# Tuning a nanobody against a YD repeat-containing protein

A tryptophan on a β-strand, with a phenylalanine and several aliphatic side chains nearby, marks this site on the target, a YD repeat-containing protein from Nocardiopsis. Every structure and effect described here is computed rather than measured.

Target sequence: MWKSREIATLKSGGGGLAFYLGKPYSGEAHARTEDGGLKVWTFMEGSEDGPFTVWNASGKLILLGVRRHPYGKVGPWHEWDEEGRLLSETIYDALGNRIIHRELDENLNFVKQERFEPTTLQTDPETGRQSPAPWL

Starting nanobody: EVQLVESGGGLVQAGGSLRLSCAASGFTVSDYNMGWYRQAPGKQRVVVASIFLGGPIAYANSVKGRFTISRDNAKNTVYLQMNSLKPEDTAVYYCARIDPKWGEDKYSWGQGTQVTVSS

This is the structural model for those sequences.
């Protein structure tokens, strides 16, 4: 059964693991922001893994992305203003490092575009093969 | 209190080697993703090497084959062995703890150590 709990009811453990009633937590967690919005986390076996969203007080989505344990942010991350206009797009590789960052003005023209070198997993010295990508 | 203290930077000729150390206190390095980052003048801080929970290691393509990240859990220390150094490796190098704290991109940074590679 999928559950959503207030983030304050989770206990933090070593390495940032989340516990509920002494066990690693799986499910959603939420909290109200100071301005009346909502943050929603996703946990799998104590680790933040899955969607992360932030909603403003009017119920509009202002931040959306995905996290993958243990790497962190992966794939596209988007931020919007109160009117639903895209403010930024950041694309992360499967290892949690930025590869593209874009910022937009109110007319949706790019005002900042950056590209970064991606990372790759270490090649296995005995076989010469790289470790599989940690996503999916 | 979380602290990261980098050491081992300096001036070295192209083709030379340096070993950077990052002594950690206030946490156990094997419980976190750890990384080395660098920042050249006028540029953003970028990843050089990472060691992830569970053991996977990744490198930026520009340093792969020349740099090696490692850790010594008994000393609670992360290392960056830098071989075949080039002038373009000149930067301030930072050790980071990459904290997957809930909904936040939290990095704990050291003060940095300067690496200067002369031709």
């Amino acid at each position: 059964m999928w559950k959503s709990r207030e983030i304050a009811t989770l206990k933090s453990g070593g390495g940032g693991l989340a516990f509920y009633l002494g066990k690693p937590y799986s499910g959603e967690a939420h909290a109200r922001t100071e301005d009346g919005g909502l943050k929603v986390w996703t946990f799998m076996e104590g680790s933040e893994d899955g969607p992360f969203t932030v909603w403003n007080a009017s119920g509009k989505l202002i931040l959306l992305g995905v996290r993958r344990h243990p790497y962190g942010k992966v794939g596209p991350w988007h931020e919007w203003d109160e009117e639903g206009r895209l403010l930024s797009e950041t694309i992360y590789d499967a290892l949690g490092n930025r590869i593209i960052h874009r910022e937009l003005d109110e007319n949706l023209n790019f005002v900042k575009q950056e590209r970064f070198e991606p990372t790759t997993l270490q090649t296995d010295p005995e076989t010469g093969r790289q470790s599989p990508a940690p996503w999916l | 209190e979380v602290q990261l203290v980098e050491s081992g930077g300096g001036l070295v000729q192209a083709g030379g080697s340096l070993r950077l150390s990052c002594a950690a206190s206030g946490f156990t390095v094997s419980d976190y993703n750890m990384g080395w980052y660098r920042q050249a003048p006028g540029k953003q801080r970028v990843v050089v090497a990472s060691i992830f929970l569970g053991g996977p290691i990744a490198y930026a393509n520009s340093v792969k084959g020349r740099f090696t990240i490692s850790r010594d859990n008994a000393k609670n220390t992360v290392y960056l062995q830098m071989n075949s150094l080039k002038p373009e490796d000149t930067a301030v190098y930072y050790c980071a703890r990459i904290d997957p704290k809930w909904g936040e991109d939290k990095y704990s940074w050291g003060q940095g150590t300067q690496v200067t590679v002369s031709s």

Numbering is sequential along each chain, with no antibody scheme. Initially, the binder's CDR3 meets that tryptophan, target W41, while CDR2 runs alongside target T120 to Q122. Each variant is built on the best design so far, called the reference, and compared with it. All swaps are in the binder.

## 1. W102Y and G103D

In the prediction, the W102Y/G103D mutant looks like a step backward. In the reference CDR3, W102 rests against target I7, L10, S12, A18, W41 and F43, while the binder's G103 backbone hydrogen-bonds to target E48. The variant cannot be placed reliably, and neither swap can be blamed alone. Both are dropped.

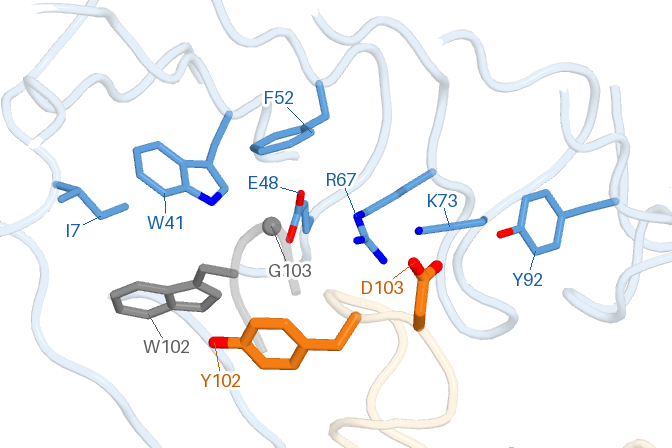
W102Y and G103D laid onto the earlier pose, with old side chains gray, new ones orange and target residues, including I7, W41 and E48, blue. In every panel, a dashed line is a polar contact in that particular model; the text goes by what most predictions agree on, which may be fewer bonds.

## 2. G103H and E104W

The model estimates that G103H with E104W greatly diminishes binding. Binder E104 only grazes target R67, so it has little contact to lose. Two rings may overcrowd this stretch of CDR3, though there is no dependable pose to confirm it. The reference stands.

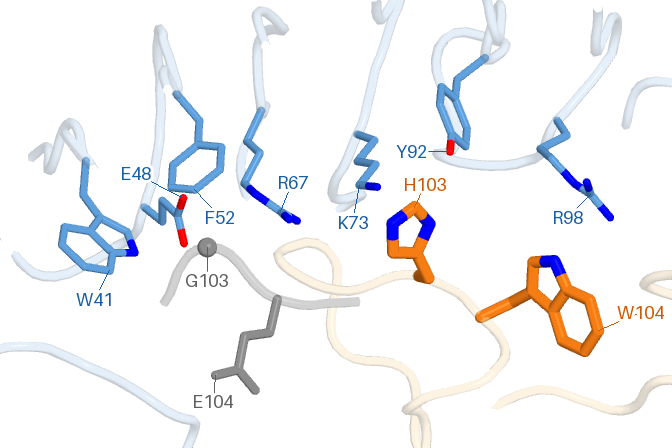
G103H and E104W laid onto the earlier pose, near target W41, E48 and R67.

## 3. Y59N and P100L

Predicted affinity for the Y59N/P100L variant goes up. In CDR2, N59 keeps the backbone hydrogen bond to target T120. In CDR3, proline only brushes target G15 and E48, whereas leucine settles against target G72. Three contacts elsewhere disappear. Leucine's longer nonpolar reach may help, but either swap could be responsible, and both enter the reference.

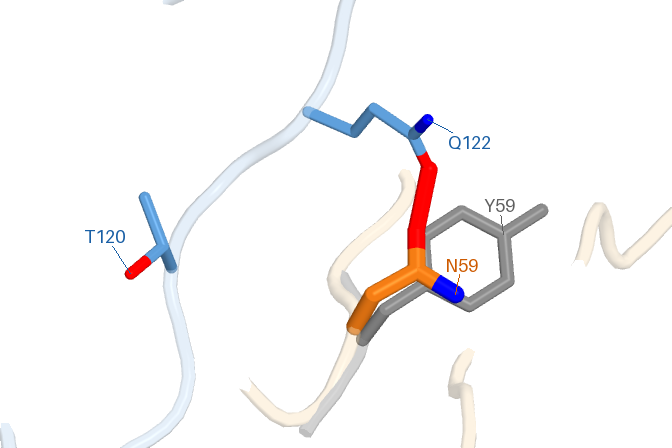
Y59N beside target T120 and Q122.

## 4. G55V

G55V looks like a large step backward in predicted binding. This CDR2 glycine has no lasting target contact, yet valine leaves the binding mode uncertain. Contacts do not explain the loss; perhaps the turn needs backbone angles that a branched residue resists. Glycine stays.

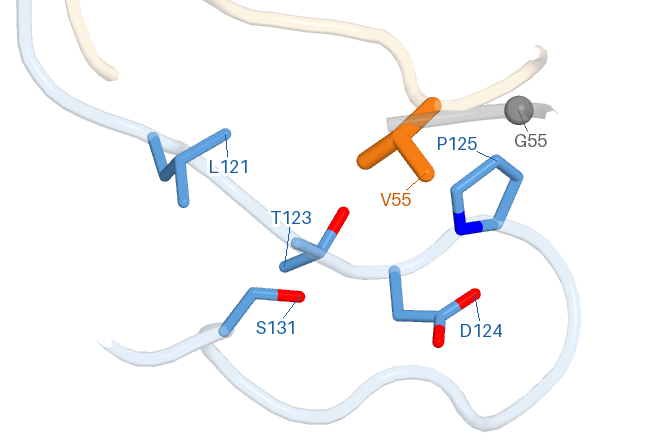
G55V laid onto the earlier pose, near target T123, P125 and S131.

## 5. I98K

By the model's estimate, I98K boosts binding. At the base of CDR3, isoleucine makes no consistent contact, while lysine hydrogen-bonds to the backbone of target Y71 and G96. Its long, amine-tipped side chain probably reaches carbonyl oxygens that a hydrocarbon cannot satisfy. Binder L100 also gains packing against target P70, and binder E104 a backbone hydrogen bond to target R67. I98K is carried forward.

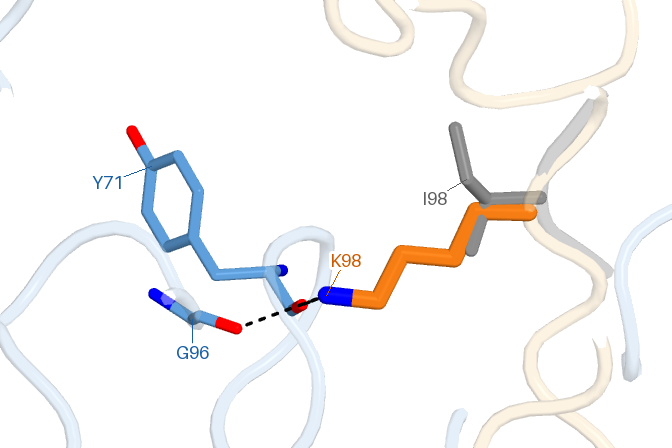
I98K with target Y71 and G96.

## 6. A58W

Predicted affinity for the A58W variant falls steeply. The reference alanine, in CDR2, tucks its methyl group against target L121, between two binder residues that pair with the target's backbone. Tryptophan yields no trustworthy pose, suggesting that an indole is too bulky for such a close approach. Alanine remains.

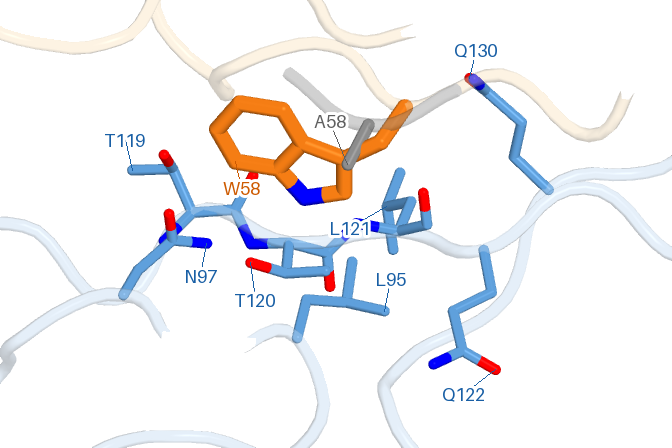
A58W among target L95, T120, L121 and Q122.

## 7. K98T and E104D

As modelled, the K98T/E104D mutant looks like a setback. In CDR3, T98 loses lysine's hydrogen bonds to target Y71 and G96, and D104 loses the backbone bond to target R67. Bonds to target G16 and E48 also vanish, despite some new packing. This fits a need for lysine's reach, although the paired swaps prevent a clean assignment. Neither is kept.

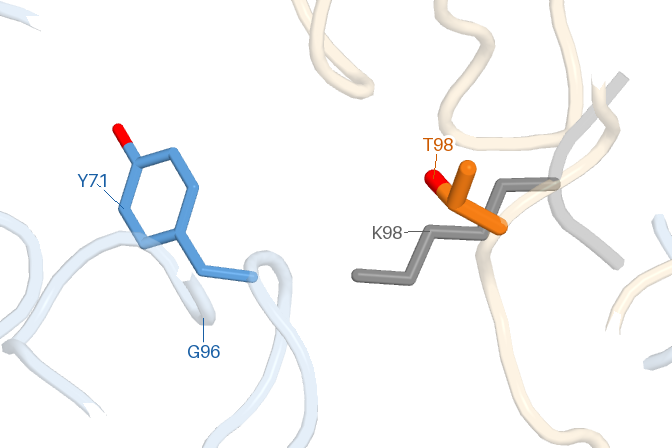
K98T with target Y71 and G96.

## 8. K106I

The model estimates that K106I strengthens binding. Neither residue at this CDR3 position holds a contact with the target. Elsewhere, binder Q44 gains packing against target E114, while binder A58 eases away from target L121. These changes offer no clear explanation, so the benefit may be indirect. K106I joins the reference.

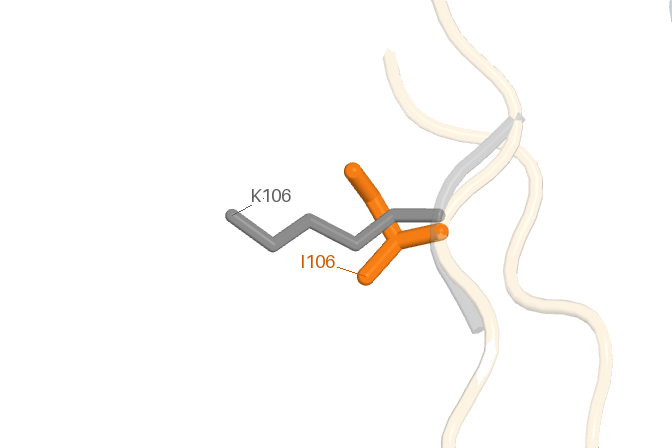
K106I, with no target residue close enough to draw.

## 9. G103R

Predicted affinity for the G103R variant drops sharply. Glycine's backbone hydrogen bond to target E48 disappears, and arginine merely skims target E48 and R67. Its CDR3 neighbors suffer too: binder K101 and E104 lose backbone bonds to target R67, and binder W102 loses packing against target W41. Together with variants 1 and 2, this suggests that the loop has little tolerance for a side chain here. The swap is discarded.

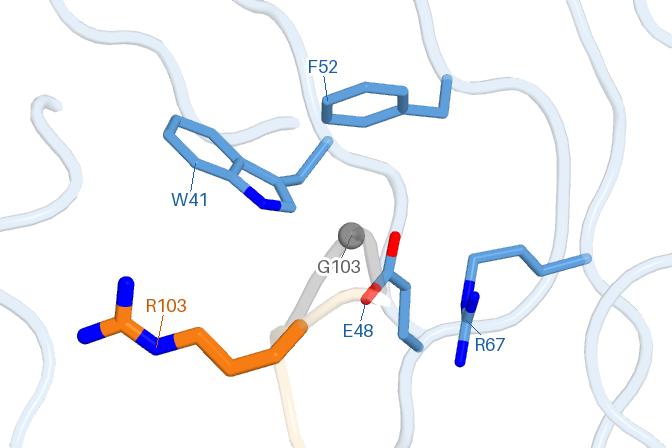
G103R near target W41, E48 and R67.

## 10. P56I and W102F

The P56I/W102F mutant looks like a major step backward in the prediction. In CDR2, I56 touches target S131 just as proline does. In CDR3, F102 retains target I7, A18, W41 and F43 but gives up L10, K11, S12 and G16, including the hydrogen bond to the G16 backbone. Phenylalanine's smaller ring and missing NH are the likelier cause, though P56I may contribute. Both are dropped.

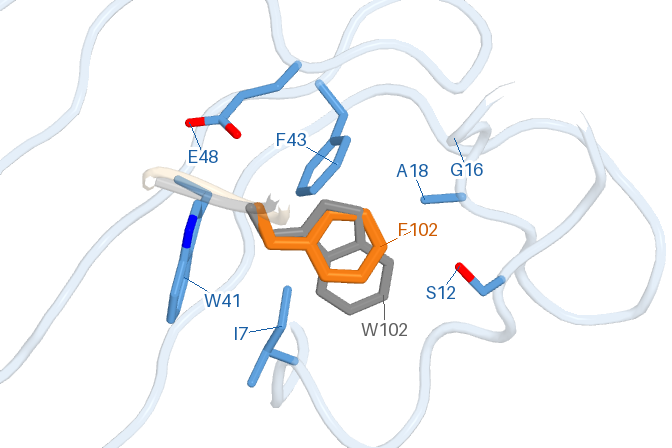
W102F among target I7, S12, G16, A18, W41 and F43.

## 11. D105E

The model estimates that D105E greatly weakens binding. In CDR3, aspartate forms a salt bridge with target R67 and a hydrogen bond to the backbone of target K73. Glutamate keeps the hydrogen bond but loses the bridge, and binder K101 also releases target R67. With charge unchanged, the extra methylene probably misplaces the carboxylate. Aspartate stays.

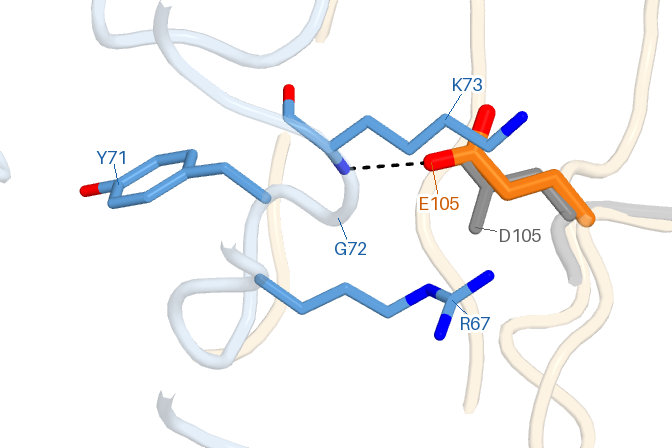
D105E beside target R67 and K73.

## 12. N33Y

Predicted affinity for the N33Y variant goes down markedly. In CDR1, asparagine hydrogen-bonds to the backbone of target P70. Tyrosine instead leans on target P70 and Y71, the pose shifts, and binder F52 loses its own contact with target Y71. Framework packing against target E114 and F116 goes too. The ring seems to make room by displacing the nanobody, and the reference is unchanged.

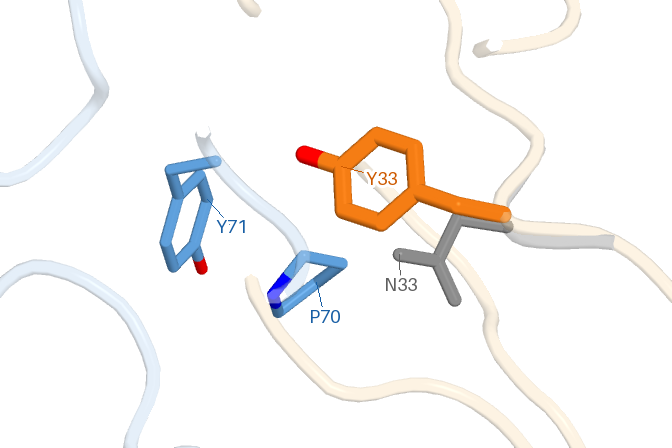
N33Y beside target P70 and Y71, with the old binder laid onto the new pose.

## 13. A58R

A58R looks like a severe setback for predicted binding. This CDR2 alanine now only lightly touches target L95, T119, T120 and L121, and arginine produces no reliable placement. Since tryptophan and arginine fare alike despite their different chemistry, size is the probable problem. Alanine is retained.

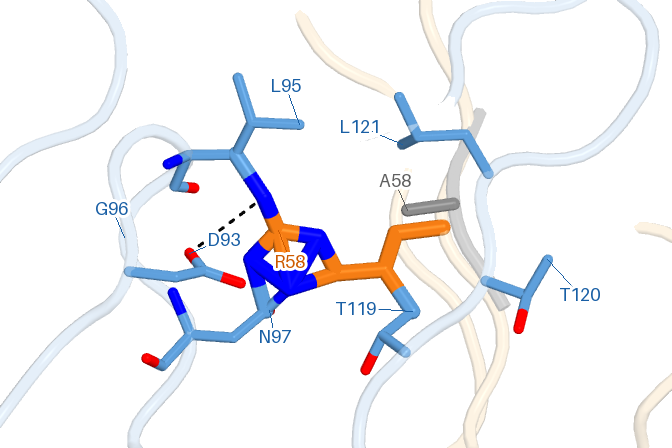
A58R among target L95, N97, T119 and L121.

## 14. I57Y

By the model's estimate, I57Y leaves binding about the same. Both residues at this CDR2 position lie against target Q122 and pair with its backbone. Tyrosine adds a hydrogen bond to the backbone of target T123, and binder A58 regains target L121, but binder N61 loses its backbone bond to target E117. The changes may cancel, and the reference keeps isoleucine.

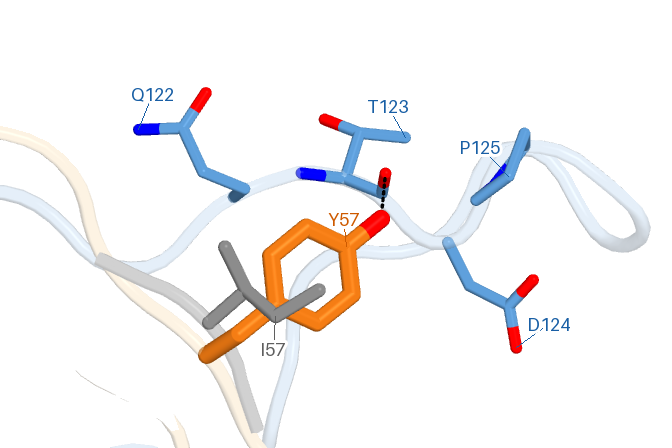
I57Y alongside target Q122 and T123.

## 15. L100I and E104Q

Predicted affinity for the L100I/E104Q variant falls a long way. In CDR3, leucine covers target P70 and Y71, whereas isoleucine meets Y71 and G72. Binder Q104 and K101 lack the reference's backbone bonds to target R67, and binder W102 loses its bond to target G16. Two conservative swaps apparently unsettle the loop, though their effects cannot be separated. Neither is adopted.

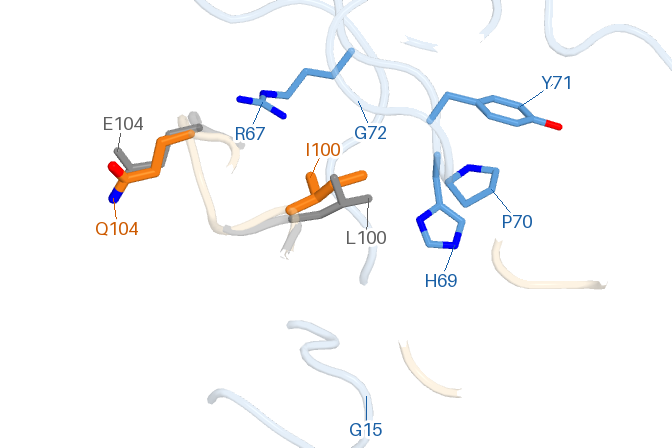
L100I and E104Q near target R67, P70, Y71 and G72.

## What this target wants from a binder

The best design is variant 8, which carries Y59N, I98K, P100L and K106I. Its predicted binding is far better than that of the starting nanobody, and its interface is modelled with moderate confidence.

Final nanobody: EVQLVESGGGLVQAGGSLRLSCAASGFTVSDYNMGWYRQAPGKQRVVVASIFLGGPIANANSVKGRFTISRDNAKNTVYLQMNSLKPEDTAVYYCARKDLKWGEDIYSWGQGTQVTVSS

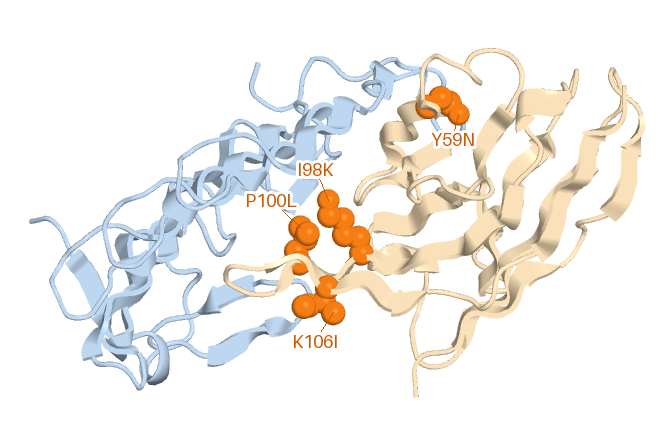
The final complex, with the target pale blue, the binder pale orange and side chains that differ from the start as orange spheres.

The predictions favor a closely fitted CDR3: lysine at 98 to reach the target's backbone, glycine at 103 beside target E48, and the short acid D105 to pair with target R67. They also favor tryptophan at 102 across the target's W41 patch and leucine at 100 against target P70 and Y71, although both preferences rest on paired swaps. Isoleucine is preferred to lysine at binder position 106 for reasons the contacts leave open.

Outside CDR3, the favored binder keeps the compact, polar N33 against target P70 and framework contacts around target E114 to E117. Binder positions 57 and 59 pair with the target through their backbones and appear to accept some side-chain variation. The predictions argue against adding bulk at binder positions 33, 55, 58 and 103, and against lengthening the acid at 105 by even one carbon.